The starting design is an 80-residue helical minibinder that lays its second and fourth helices against a T9SS type A sorting domain-containing protein from Winogradskyella.

Target: MRTFIKFQYVLVLLICFKLSYAQGIQTVRIDFQNPEGFTRHLALGFVEDNSATDGVDYGYDAPYINDLQDDLNWMIENDRFVIQGVGAFSIQKYYPLGMFLSNAGEVTVSLNALENFENQVDVYLYDLELNSYLQLNDTDFTQSMLTGDYINRFFITFSNNVHSEISNNYLLSINDEKKNDINVWYSSQQNQIRVSDLSHNSNGRLTLYNIVGKKVKEEDISNNKNHISTSGISEGVYLVRIETPTFVYSTKVCITN

Starting design: QKIYDFEEVYEEYGDDPGKFFKQVRKLYKEINKNGDKSKENLEKAIKVLKKAKKKYKKIAGAAILFAIEEFIDVAEFKLR

Helix 4 runs along a target strand, with binder F66 on target H41, L42, A43 and nearby V82 and I83, E70 paired with target R40, and V74 and F77 against target F38. Helix 2 faces the target loop bearing P63, I65 and D67. All structures and effects described here are computed, with no experimental confirmation. Each variant is compared with the template, the best design up to that point.

The first variant combines K37M in a loop with F71Y, D73E and V74D in helix 4, and predicted affinity falls sharply. No reliable pose emerges. Methionine cannot keep K37's salt bridge to target D67, and aspartate puts charge where V74 met target F38 and L68. Either could hurt, as could the other substitutions.

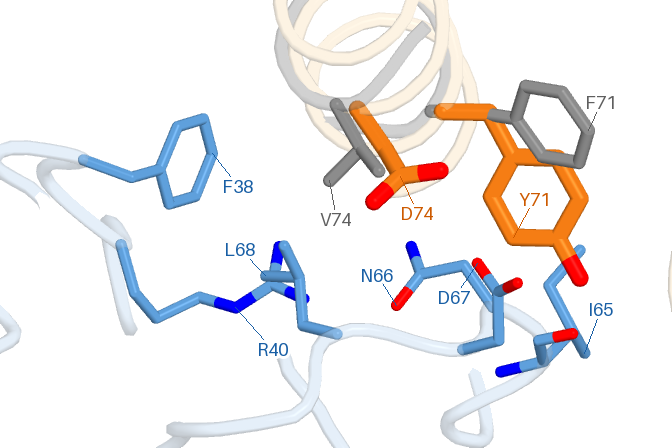
V74D and F71Y, overlaid on the template's pose near target F38, I65 and L68, with old side chains gray, new ones orange and target residues blue. Only one of the repeated predictions is pictured each time, with dashes for its possible hydrogen bonds; the discussion ignores those that don't recur across predictions.

F66Y, in helix 4, is predicted to be deleterious. The model cannot place this variant with confidence. The phenylalanine rests on a largely nonpolar patch including target L42, A43, V82 and I83, where an added hydroxyl may be costly to bury.

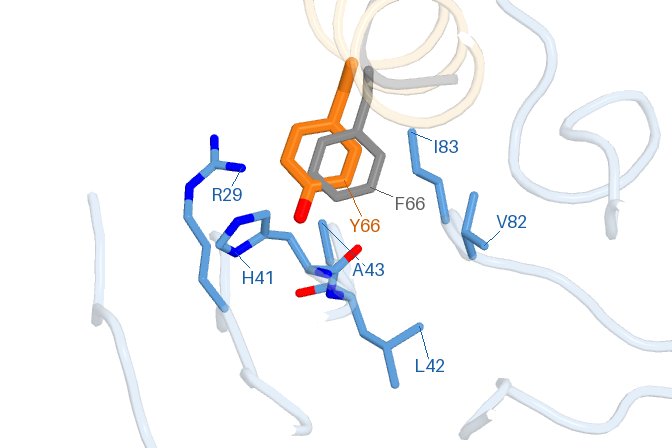
F66Y beside target H41, L42, A43, V82 and I83.

With V74L, further along helix 4, the design is expected to be a much weaker binder. Its docking is uncertain. Valine sits against target F38, N66 and L68, and since leucine is also hydrophobic, size or shape is the likely problem.

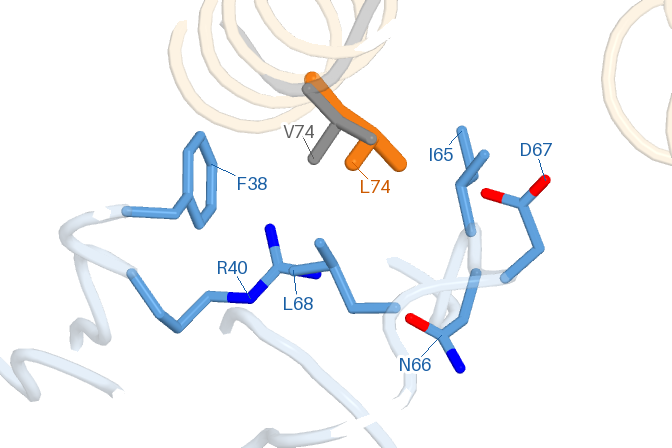
V74L near target F38, N66 and L68.

N32R, in helix 2, is predicted to be beneficial. Asparagine merely leaned on target D67, whereas the longer, positive arginine forms a salt bridge with it and hydrogen-bonds to the backbone of target N66. The pose shifts, and binder Y28 gains a hydrogen bond to D67 while V74 leaves target N66. These polar contacts plausibly explain the gain, and the variant becomes the template.

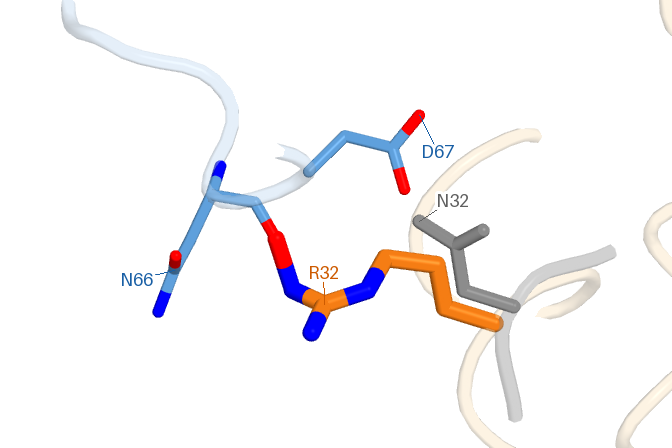
N32R with target N66 and D67.

Predicted affinity drops steeply with A67Q in helix 4. Alanine only grazed target A62 and V82; glutamine presses on A62 and the binder moves. Binder K37 loses its salt bridge to target D67, A63 leaves target I83, and E70 leaves target V82. In this setting the larger side chain seems to displace more than it adds.

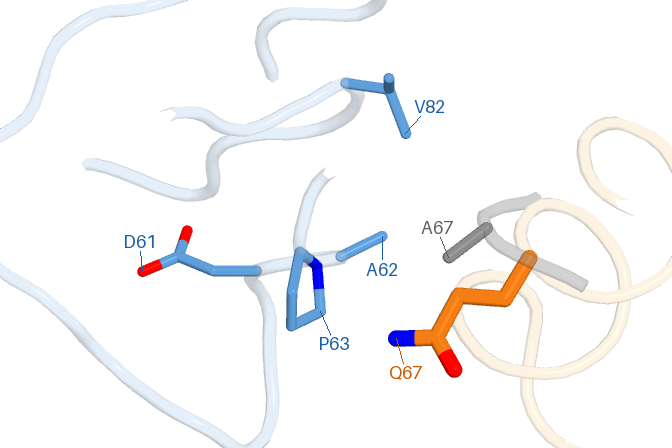
A67Q beside target A62, P63 and V82.

Combining G61S, in the loop before helix 4, with A67E, E70R and F77Y is predicted to be severely damaging. There is no dependable complex to inspect. Binder E70 paired with target R40, so arginine here would set like charges together. That is a reasonable suspect, though it is not tested alone.

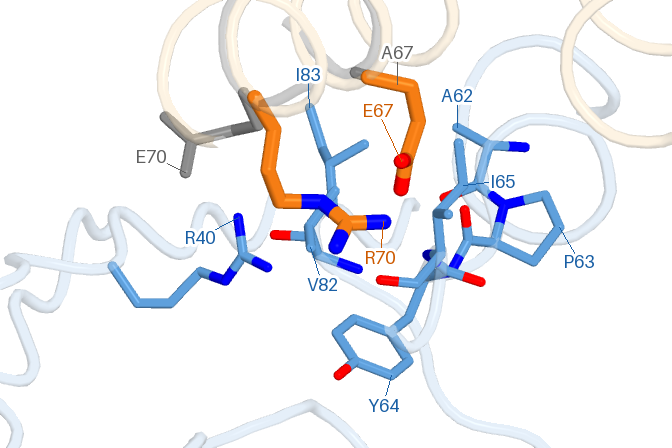
E70R and A67E, overlaid on the template's pose near target R40, A62 and V82.

F66I is predicted to be strongly deleterious. Again the binding mode is unresolved. Isoleucine keeps this helix 4 position hydrophobic, but its shorter, branched side chain probably cannot span target H41, A43 and I83 as the flat ring does.

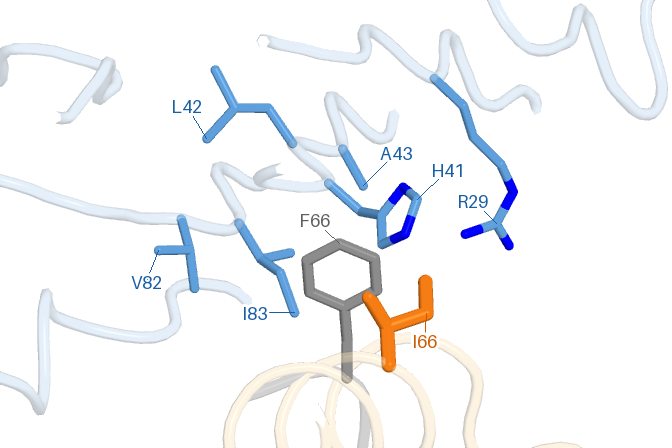
F66I against target H41, A43, V82 and I83.

With K22E and R25K in helix 2 and A67Q and D73N in helix 4, predicted affinity rises. In a shifted pose, binder Q67 lies against target Y58 and I83 and hydrogen-bonds to target Y64. N73 keeps the contact with target F38 and adds a hydrogen bond to the backbone of target T39. K25 retains target P63 but gives up I65, and the formerly uninvolved position 22 brushes target Y58.

A67Q was damaging alone, so its effect appears to depend on its neighbours and the pose. No substitution can take sole credit, and all four enter the template.

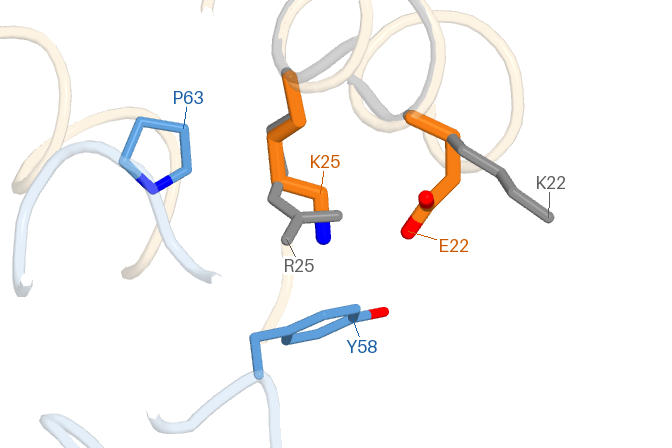
R25K and K22E near target Y58 and P63, with the old binder laid onto the new pose.

G18D in helix 2, Y56F in helix 3 and A62Y in helix 4 are together predicted to be advantageous. Positions 18 and 56 make no lasting target contact before or after. Binder Y62 reaches a surface that alanine did not, resting on target R29 and I83 and hydrogen-bonding to R29. The tyrosine is the most visible explanation, but the pose also shifts and the others may act indirectly. All three are carried forward.

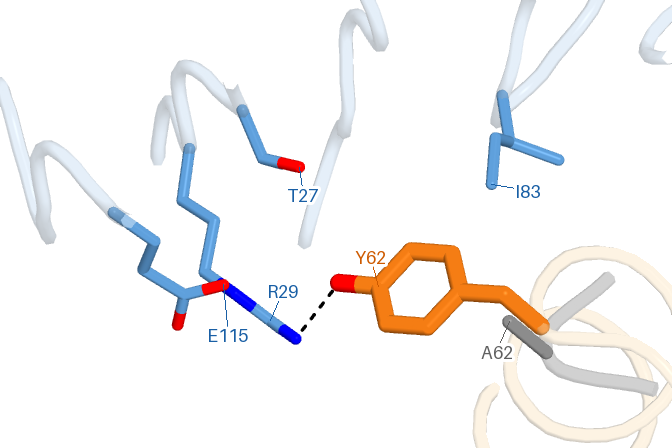
A62Y with target T27, R29, I83 and E115.

A variant carrying Q23N and R32K in helix 2 and E70D and F77Y in helix 4 is expected to bind far more weakly. Binder K32 hydrogen-bonds to the backbone of target Y64 instead of pairing with D67, and Y28 loses its hydrogen bond to D67 as the pose moves. The shorter D70 keeps the salt bridge to target R40 but loses H41 and Y64, suggesting that charge alone is insufficient. Y77 preserves the old contacts, and position 23 stays off the interface.

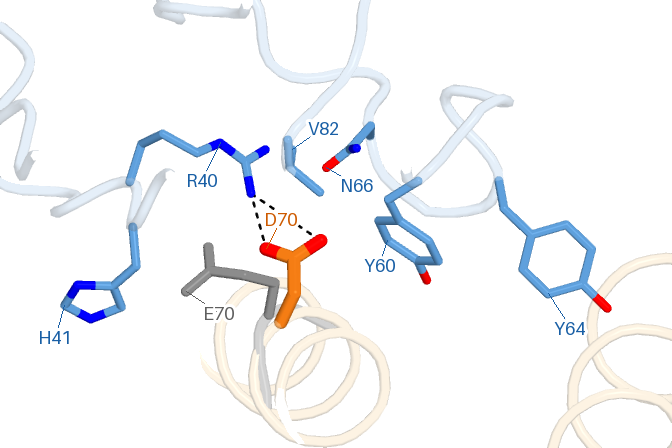
E70D near target R40, H41 and Y64.

F21G in helix 2, together with F66G and Q67L in helix 4, brings a large fall in predicted affinity. The glycines remove the rings that covered target Y64 and the patch around A43, and may also loosen the helices. Leucine cannot reproduce the hydrogen bonds that binder Q67 makes in this template to target Y64 and the backbone of G55 and D57. It meets target A62 instead, and the binder adopts a different pose.

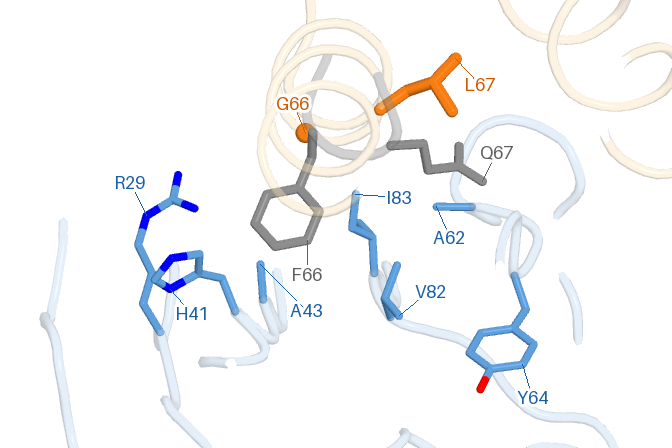
Q67L and F66G among target H41, A43, A62, Y64 and I83.

The set K25Q, Y28N, F66Y and F77Y is predicted to be highly damaging. In helix 4, both tyrosines keep the phenylalanines' contacts, and Y66 even adds hydrogen bonds to the backbone of target H41 and L42. The hydroxyl can therefore fit, although F66Y alone was unfavorable. Helix 2 shows clearer losses in the shifted pose: position 25 gives up target D57 and P63, position 28 gives up P63 and D67, and binder K29 loses its salt bridge to target D61.

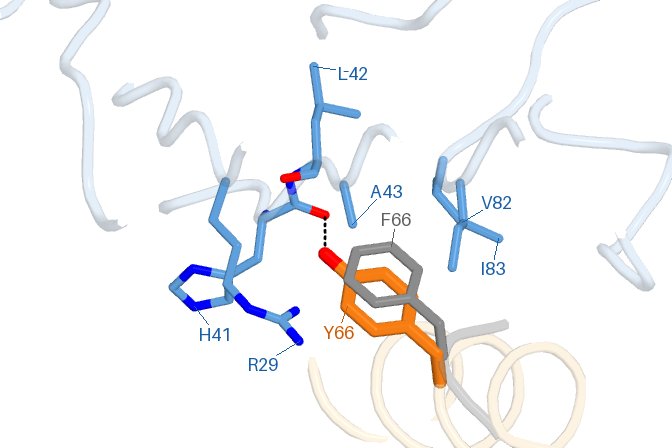
F66Y with target H41, L42, A43, V82 and I83.

Predicted affinity falls a long way with R32Q in helix 2 plus A63E and F66Q in helix 4. Binder Q32 reduces the salt bridge with target D67 to a hydrogen bond. Q66 hydrogen-bonds to target R29 and still touches I83, but abandons H41, L42, A43 and V82. E63 lies against target Y60, where alanine made only light contacts around D54 and V56. The lost charge and aromatic coverage probably outweigh these additions.

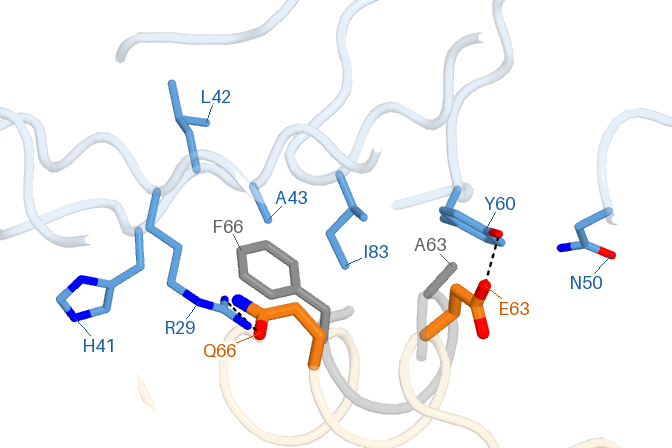
F66Q and A63E near target R29, H41, A43, Y60 and I83.

Y28Q in helix 2, with I64V, E70F and F71W in helix 4, is expected to give a much weaker binder. No convincing placement is found. Phenylalanine cannot supply binder E70's polar bonds to target R40 and H41, glutamine removes the Y28 ring from target P63, and tryptophan may crowd target P63 and Y64. Binder I64 only skimmed target G55. The individual effects cannot be separated.

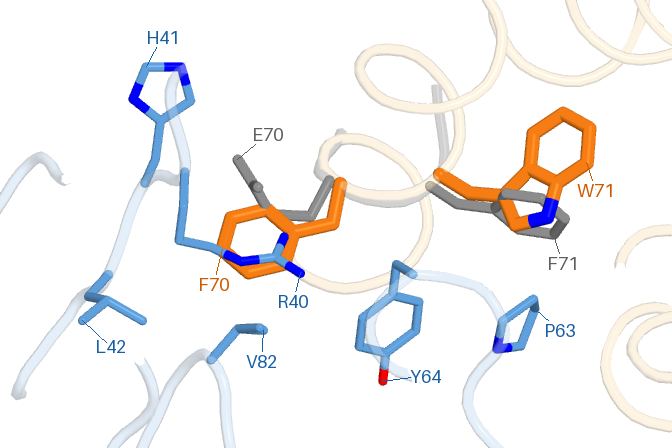
E70F and F71W, overlaid on the template's pose near target R40, H41, P63 and Y64.

The reversion Q67A, in helix 4, is predicted to be deleterious. Alanine loses glutamine's hydrogen bonds to target G55, D57 and Y64 and its contact with V56 and I83. The pose shifts, and binder K25 and Y28 slip off target P63. Glutamine thus appears to help in this template, although it hurt in an earlier one.

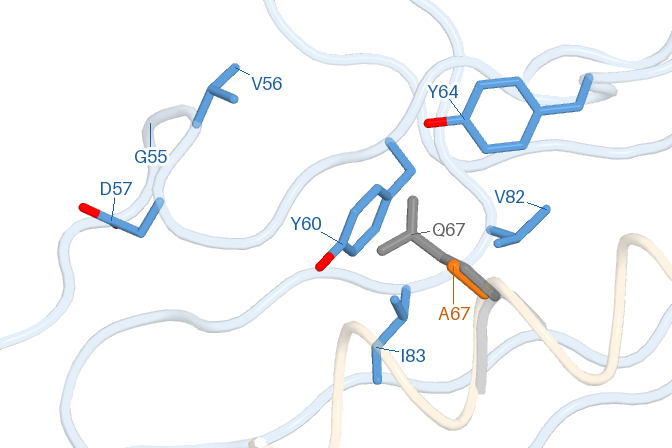
Q67A beside target G55, V56, D57, Y64 and I83.

The best design is the ninth variant, carrying G18D, K22E, R25K, N32R, Y56F, A62Y, A67Q and D73N. Its interface is confidently modelled, and its predicted affinity is far above that of the start.

Final design: QKIYDFEEVYEEYGDDPDKFFEQVKKLYKEIRKNGDKSKENLEKAIKVLKKAKKKFKKIAGYAILFQIEEFINVAEFKLR

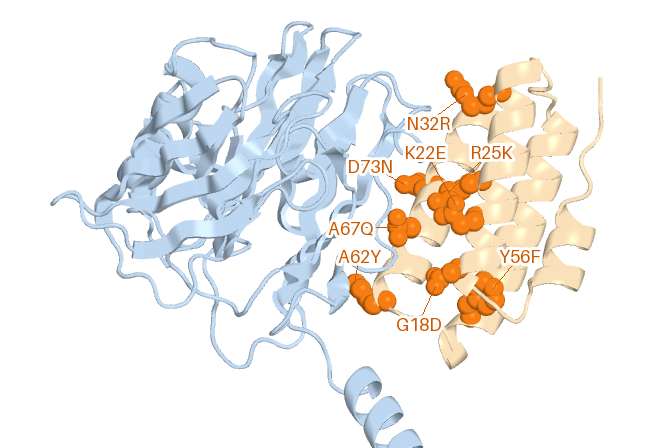
The final complex, with the target pale blue, the binder pale orange and side chains that differ from the start as orange spheres.

The predictions favor a binder whose helix 4 carries phenylalanine at 66 over the target's H41, A43, V82 and I83 patch, and compact valine at 74 against target F38 and L68. Glutamine at 67 is favored where the pose lets it hydrogen-bond to the target's G55, D57 and Y64. On helix 2, arginine at 32 suits target D67.

Other preferences rest on combined substitutions. They point to glutamate at binder position 70 for target R40 and H41, tyrosine at 62 for R29 and I83, and asparagine at 73 for the T39 backbone. The modelled interface also uses lysines at 25 and 29 for target D57 and D61, and aromatic rings at 21, 28, 71 and 77 along target P63, Y64 and L68. The predictions argue against replacing binder F66 or enlarging V74, even conservatively, and against giving up the charge pairs at 32 and 70.